The target was a bacterial glyoxalase: MTKQLFTMNHIGINVPDVDLAVSWYRDVLGCFVLAEPAEASDDGSHLGAIVKDIFGDAFGKVRIAHLTTACGVGIEMFQFMEPKTYVPENTFDFSRSGIFHICLTTADIDATAKLITQNGGNVLSKKWQLYPEQNMRLVYCMDPWGTIIEFFEAPYAQFCANRAVRPSA

The starting antibody Fv, numbered sequentially along each chain, was: VH: QVQLVESGGGVVQPGRSLRLSCAASGFTFSDYNMHWVRQAPGKGLEWVAVIQKFIGRTYSVDSVKGRFTISRDNSKNTLFLQMNSLRAEDTAVYYCAKNGDDGSSNYGMDVWGQGTTVTVSS VL: QSVLTQPPSVSAAPGQKVTISCSGSSSYIDYNYVSWYQQLPGTAPKLLIYDDNKRPSGIPDRFSGSKSGTSTTLGITGLQTGDEADYYCGTHDLRKNSVVFGGGTKLTVL

Modelled complex:
Amino acid sequence: MTKQLFTMNHIGINVPDVDLAVSWYRDVLGCFVLAEPAEASDDGSHLGAIVKDIFGDAFGKVRIAHLTTACGVGIEMFQFMEPKTYVPENTFDFSRSGIFHICLTTADIDATAKLITQNGGNVLSKKWQLYPEQNMRLVYCMDPWGTIIEFFEAPYAQFCANRAVRPSA
Amino acid sequence: QVQLVESGGGVVQPGRSLRLSCAASGFTFSDYNMHWVRQAPGKGLEWVAVIQKFIGRTYSVDSVKGRFTISRDNSKNTLFLQMNSLRAEDTAVYYCAKNGDDGSSNYGMDVWGQGTTVTVSS
Amino acid sequence: QSVLTQPPSVSAAPGQKVTISCSGSSSYIDYNYVSWYQQLPGTAPKLLIYDDNKRPSGIPDRFSGSKSGTSTTLGITGLQTGDEADYYCGTHDLRKNSVVFGGGTKLTVL
Repeated sequence: MTKQLFTMNHIGINVPDVDLAVSWYRDVLGCFVLAEPAEASDDGSHLGAIVKDIFGDAFGKVRIAHLTTACGVGIEMFQFMEPKTYVPENTFDFSRSGIFHICLTTADIDATAKLITQNGGNVLSKKWQLYPEQNMRLVYCMDPWGTIIEFFEAPYAQFCANRAVRPSA
Repeated sequence: QVQLVESGGGVVQPGRSLRLSCAASGFTFSDYNMHWVRQAPGKGLEWVAVIQKFIGRTYSVDSVKGRFTISRDNSKNTLFLQMNSLRAEDTAVYYCAKNGDDGSSNYGMDVWGQGTTVTVSS
Repeated sequence: QSVLTQPPSVSAAPGQKVTISCSGSSSYIDYNYVSWYQQLPGTAPKLLIYDDNKRPSGIPDRFSGSKSGTSTTLGITGLQTGDEADYYCGTHDLRKNSVVFGGGTKLTVL
């Protein structure tokens, strides 16, 4: 009997300007646009009922875009119009529970960090080898709107599996 | 030649407001984070605020939060500091400074203006 | 008040080497980038060192920066009378690009 295996489908991010964010993710991160921003609202339609059920009674309107990374994992972008999306002063509140970063693989962390900073993002850390004996580095960055994006110079399993092998569950 | 020129300083009473300006030339202003740094008479440097490029996120030292607002107008190559509810301890020379960029990271203020003097006295 | 400690003054003769220290907690020194500034009397500060140990164009190599643990050091060799100035370390928060300066060190060339 085969155990249930899930694959990562997409992440959702909240942005205050979805048109500008789509352009940034397309042009800076090389994401592919699957669907340009479109409105969904509490308008009595079938889609309206879905979004109202998901977001609750305070929800009125959102604009949603769909992108994908090169490997096919999606980035679903939301700009809430009612209630309005906001960006807090501290978007890297790492002690708060929940998802606090995503990580992308790059062969060239120096060029990637440069591209981020040239295009209105930030580099949040020095470039570190997680394991000093490995020649594979990481860096934490931030997009212009506060989403934390880490970069690894190798795929996750290759980066981390060199340290320990855990028994299969 | 990269140049920053501050203006708008003066003598004001406590509780009043001033707006400082910094005119930038010789570089693509919109591509750089910009800072205000102040220096009280006979004292050291104190960082006041930064405004980031692109969407213009801002950060400031706690002692000025709620009173000072940094802003920029990229179409006029101008940085601003709106200073409200001024206090005697805000008396200082205020410098405009440009963050550097050497292509990978640059955490230094590589160009400074000559400063503008703000005096807050009763 | 700064959380970074610099000696209030140092002195040396022309041609000698001098070092100026800047110390603080790991959160300010070890995990952030350090810059150094020269302020000649009556003038605006000038960047000498950024990113711990890099020199901007036009700064001679007799100026150097180094970092060890919770301390960072500006070194000046071949000391000249024109080097008489105030020197400040600054630590840059990588996340905000905010800066904390040390209290400054007055260099006298005797």

All structures here were modeled, so every effect on binding is a prediction rather than a measurement.

The first candidate changed heavy-chain K to M at position 53, in CDR-H2, and predicted affinity rose. The starting Fv could not be placed reliably on the target, whereas M53 settled against target Q118 and G120. A flexible, uncharged side chain was probably easier to bury there than lysine. This candidate became the parent.

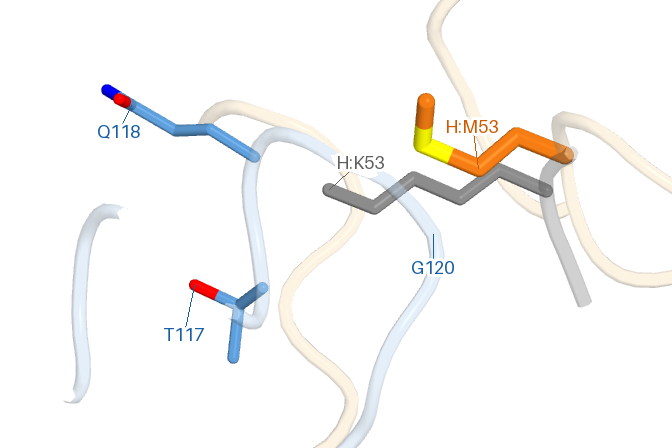
Heavy-chain K to M at position 53, with the old side chain gray, the new one orange, and target T117, Q118 and G120 blue. Only one of the repeated predictions is pictured each time, with dashes for its possible hydrogen bonds; the discussion ignores those that don't recur across predictions.

With light-chain Y to H at position 33, in CDR-L1, predicted binding was far weaker. Y33 had only grazed target K126, yet the histidine variant had no dependable binding pose. So slight a contact did not explain the size of the loss.

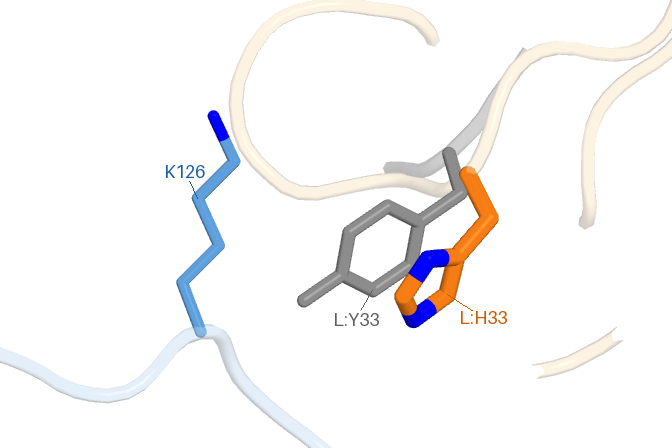
Light-chain Y to H at position 33, overlaid on the parent's pose beside target K126.

Mutating heavy-chain R to G at position 57, in CDR-H2, made predicted affinity fall sharply. R57 had brushed target V87, P88, E89, T91, M142, P144, W145 and G146, and with glycine the placement became uncertain. Those light contacts may have added up, and glycine may also have loosened the loop.

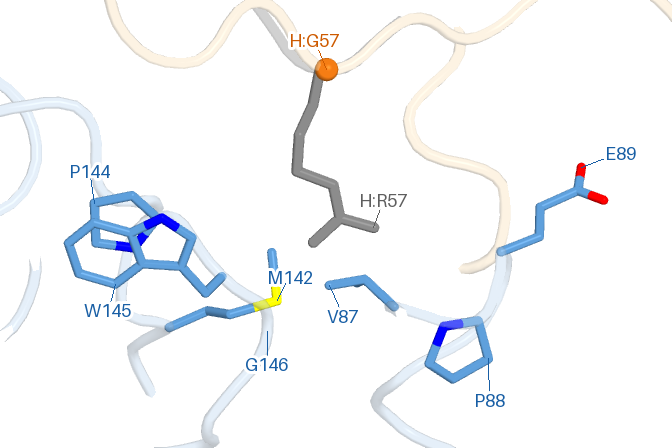
Heavy-chain R to G at position 57, overlaid on the parent's pose near target V87, E89, M142 and W145.

Heavy-chain S to Y at position 105, in CDR-H3, left predicted binding essentially unchanged. The serine had made no persistent contact, and the tyrosine only skimmed target N122, apparently burying too little of its ring to matter. The parent kept serine.

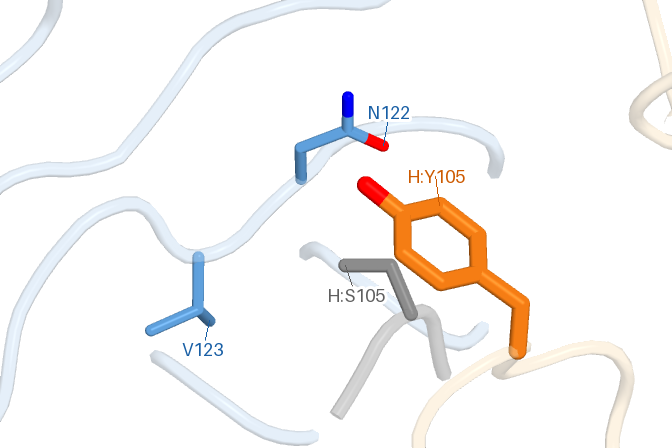
Heavy-chain S to Y at position 105, with target N122 and V123.

The candidate carrying heavy-chain I to L at position 55, in CDR-H2, was expected to be a much weaker binder. I55 had rested against target P144 and W145, while leucine gave no reliable pose. Since both residues are hydrophobic and equal in size, the fit probably depended on isoleucine branching close to the backbone.

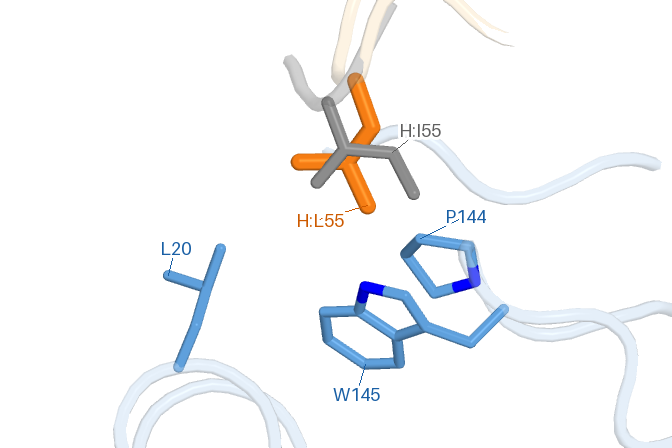
Heavy-chain I to L at position 55, with target L20, P144 and W145.

Next door, heavy-chain F to L at position 54 was predicted to impair binding severely. F54 had nestled into a largely hydrophobic patch formed by target L20, W24, G120, P144 and W145. With leucine the complex was poorly defined, suggesting that a smaller side chain could not span the patch.

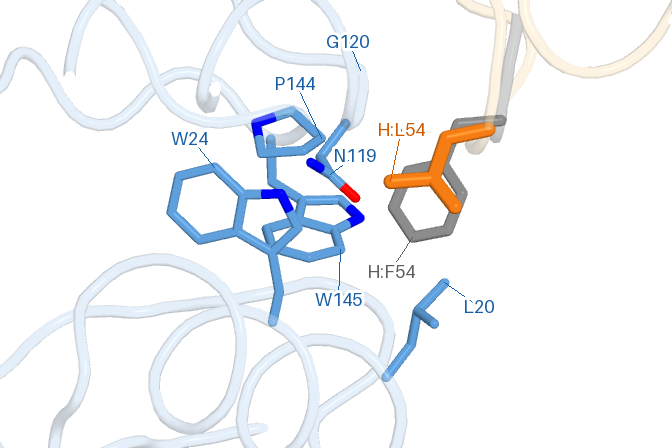
Heavy-chain F to L at position 54, among target L20, W24, P144 and W145.

Predicted affinity also fell steeply with heavy-chain F to I at position 54. Again the ring's contacts gave way to an uncertain pose. Together, the two mutations implied that hydrophobicity alone was insufficient, and that the target's tryptophans and proline favored a broad aromatic partner.

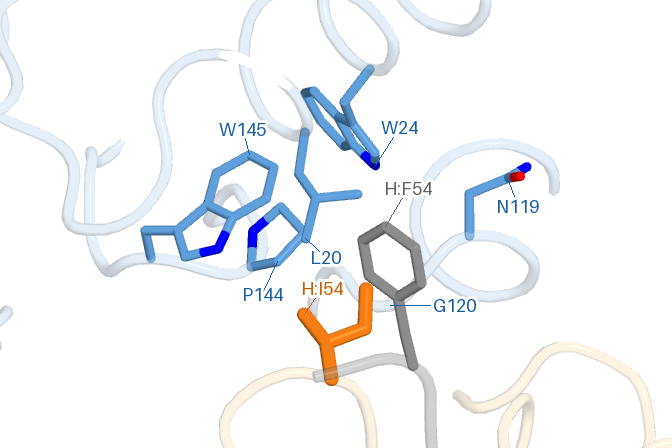
Heavy-chain F to I at position 54, among target L20, W24, P144 and W145.

A candidate with light-chain N to Q at position 97, in CDR-L3, was predicted to bind more tightly. N97 had hydrogen-bonded to target N122. Q97 instead lay against that residue and hydrogen-bonded to the backbone of target V123. The extra methylene seemingly supplied both packing surface and the reach to meet the main chain. This became the parent, carrying heavy-chain M53 and light-chain Q97.

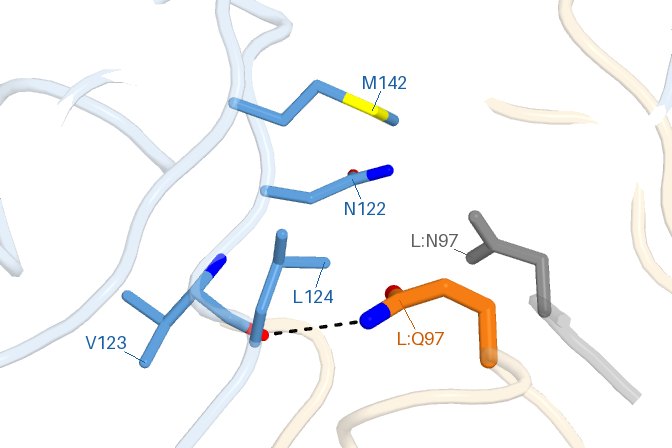
Light-chain N to Q at position 97, with target N122, V123, L124 and M142.

Heavy-chain R to F at position 57 made predicted binding much weaker. Arginine's glancing contacts with the target loops around E89 and W145 were replaced by no convincing arrangement. Since neither glycine nor a bulky ring could stand in, arginine's reach or charge probably mattered, although it showed no salt bridge.

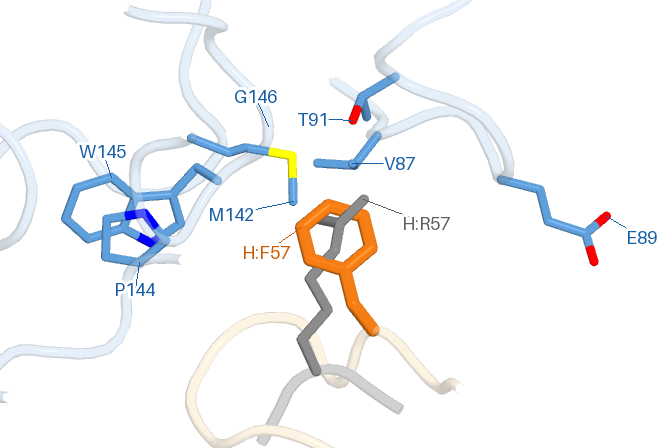
Heavy-chain R to F at position 57, near target V87, E89, T91 and W145.

Predicted affinity held about level after heavy-chain Q to H at position 52, in CDR-H2. Both residues hydrogen-bonded to target N122, so histidine appeared to fill the same polar role. New hydrogen bonds joined the heavy-chain G103 backbone to target T117 and light-chain Q97 to target N122, but brought no clear net benefit. Glutamine was retained.

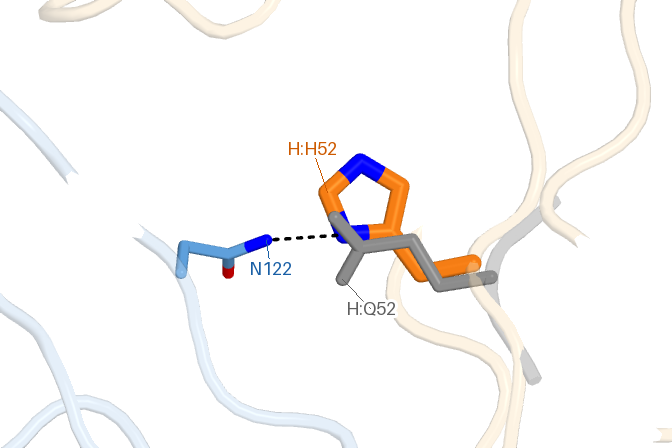
Heavy-chain Q to H at position 52, beside target N122.

In CDR-H3, heavy-chain D to E at position 102 was predicted to improve binding. D102 had just reached target K114, whereas E102 lightly met T117 and Q118 farther along the same helix. The longer side chain may have positioned the same charge more comfortably, though such faint contacts left the reason unclear. E102 joined the two earlier mutations in the new parent.

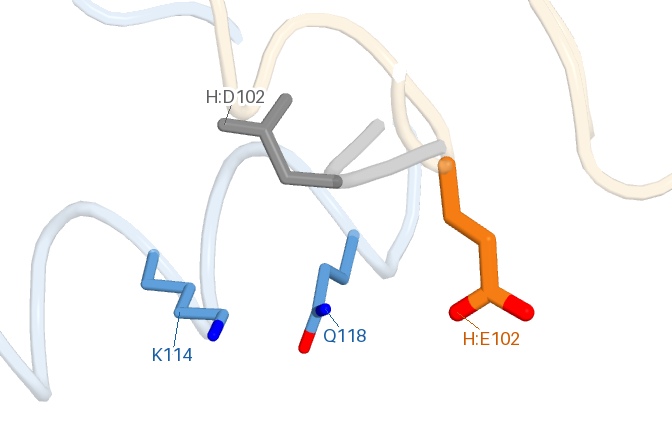
Heavy-chain D to E at position 102, with target K114 and Q118.

The candidate with heavy-chain M to L at position 53 was predicted to bind more weakly. In this parent M53 leaned on target N119, and leucine contacted both N119 and G120. Touching more residues did not help, perhaps because branched leucine adapted less well than methionine to the end of the target helix.

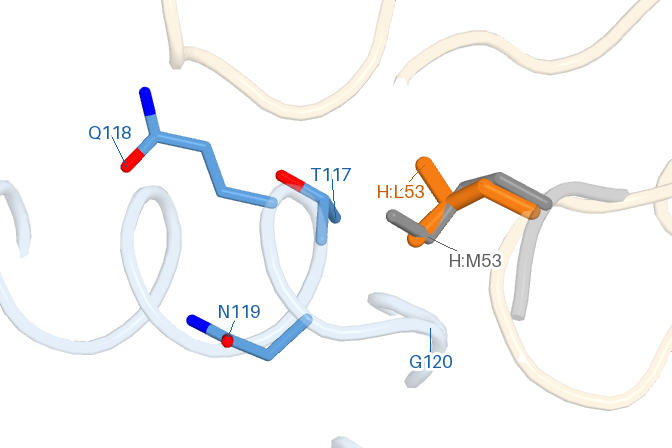
Heavy-chain M to L at position 53, with target T117, Q118, N119 and G120.

Light-chain Y to D at position 33 lowered predicted affinity. Y33 by now sat against target K126, and aspartate made no lasting target contact despite its complementary charge. Light-chain Y31 picked up packing against K126 and light-chain Q97 gained a hydrogen bond to target N122, without making up the loss. Taken with the histidine result, this suggested that tyrosine's larger ring suited the lysine better.

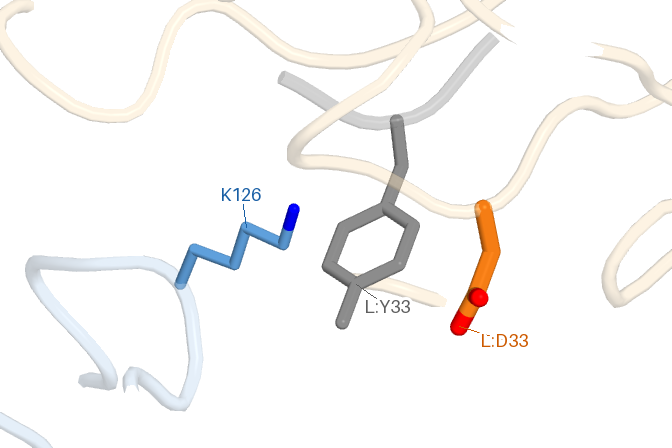
Light-chain Y to D at position 33, beside target K126.

Changing heavy-chain M to K at position 53 restored the starting residue and was expected to give a far weaker binder. Lysine exchanged methionine's contact with target N119 for packing against Q118 and G120 and a hydrogen bond to the T117 backbone. The cost of partly burying a charge plausibly outweighed that bond, consistent with the milder loss for neutral leucine.

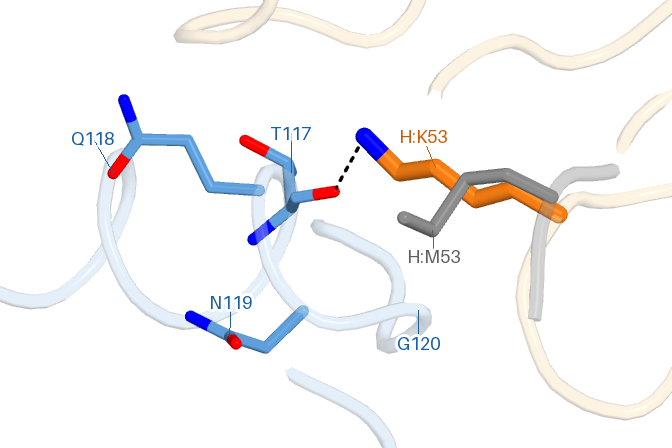
Heavy-chain M to K at position 53, with target T117, Q118, N119 and G120.

For light-chain L to Y at position 94, in CDR-L3, predicted affinity fell a long way. L94 had fitted against target L124 and S125. Tyrosine kept both and added V123, while light-chain Q97 gained a hydrogen bond to target N122. The contacts did not account for the loss, though the larger ring may have strained the fit.

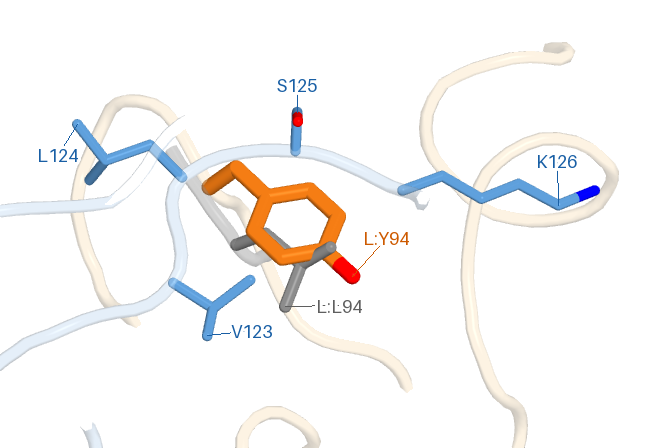
Light-chain L to Y at position 94, along target V123, L124, S125 and K126.

Heavy-chain S to G at position 105 was predicted to impair binding. In this parent S105 lightly touched target K114, T117 and Q118, and glycine kept only a marginal contact with T117. Because tyrosine had been tolerated in an earlier parent, added loop flexibility may have mattered more than the loss of serine's particular contacts.

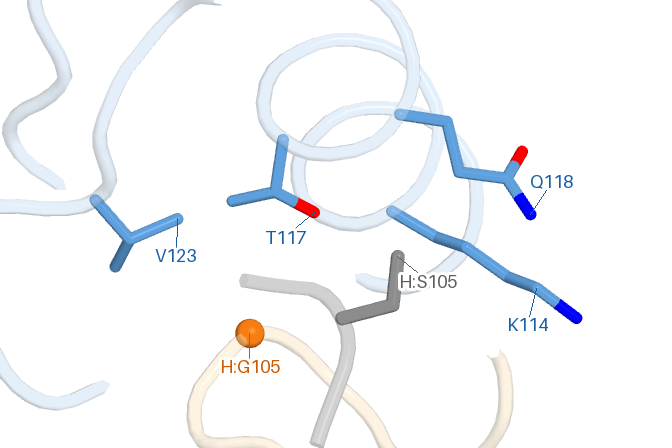
Heavy-chain S to G at position 105, with target K114, T117, Q118 and V123.

The best design combined heavy-chain K to M at position 53, heavy-chain D to E at position 102 and light-chain N to Q at position 97. It was predicted to bind far more tightly than the start, with moderate confidence in the modeled interface.

Its sequence was: VH: QVQLVESGGGVVQPGRSLRLSCAASGFTFSDYNMHWVRQAPGKGLEWVAVIQMFIGRTYSVDSVKGRFTISRDNSKNTLFLQMNSLRAEDTAVYYCAKNGDEGSSNYGMDVWGQGTTVTVSS VL: QSVLTQPPSVSAAPGQKVTISCSGSSSYIDYNYVSWYQQLPGTAPKLLIYDDNKRPSGIPDRFSGSKSGTSTTLGITGLQTGDEADYYCGTHDLRKQSVVFGGGTKLTVL

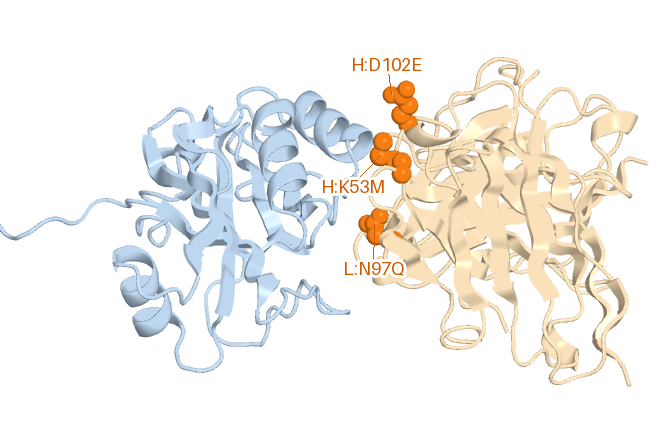
The whole final complex, with the target pale blue, the binder pale orange and the side chains that differ from the start as orange spheres.

Overall, the predictions favored a closely fitted hydrophobic CDR-H2. On the heavy chain, that meant aromatic F54 against target L20, W24, G120, P144 and W145, beta-branched I55 against target P144 and W145, and flexible, neutral M53 beside target N119. Around this core they favored long, charged side chains at heavy-chain R57 and E102, with either glutamine or histidine at heavy-chain position 52 hydrogen-bonding to target N122.

On the light chain, they favored an amide at Q97 long enough to reach the target V123 backbone, aliphatic L94 against target L124 and S125, and the Y33 ring against target K126. Light-chain D52 also formed a salt bridge with that lysine, light-chain Y31 met target W128, and light-chain R95 engaged target F94 and the F92 backbone, although these positions were never varied.

The changes to avoid, by these predictions, were lysine or leucine at heavy-chain 53, aliphatic replacements for heavy-chain F54, shifted branching at heavy-chain 55, glycine or phenylalanine at heavy-chain 57, glycine at heavy-chain 105, histidine or aspartate at light-chain 33, and tyrosine at light-chain 94. Side-chain shape and reach appeared to matter more than simply adding contacts.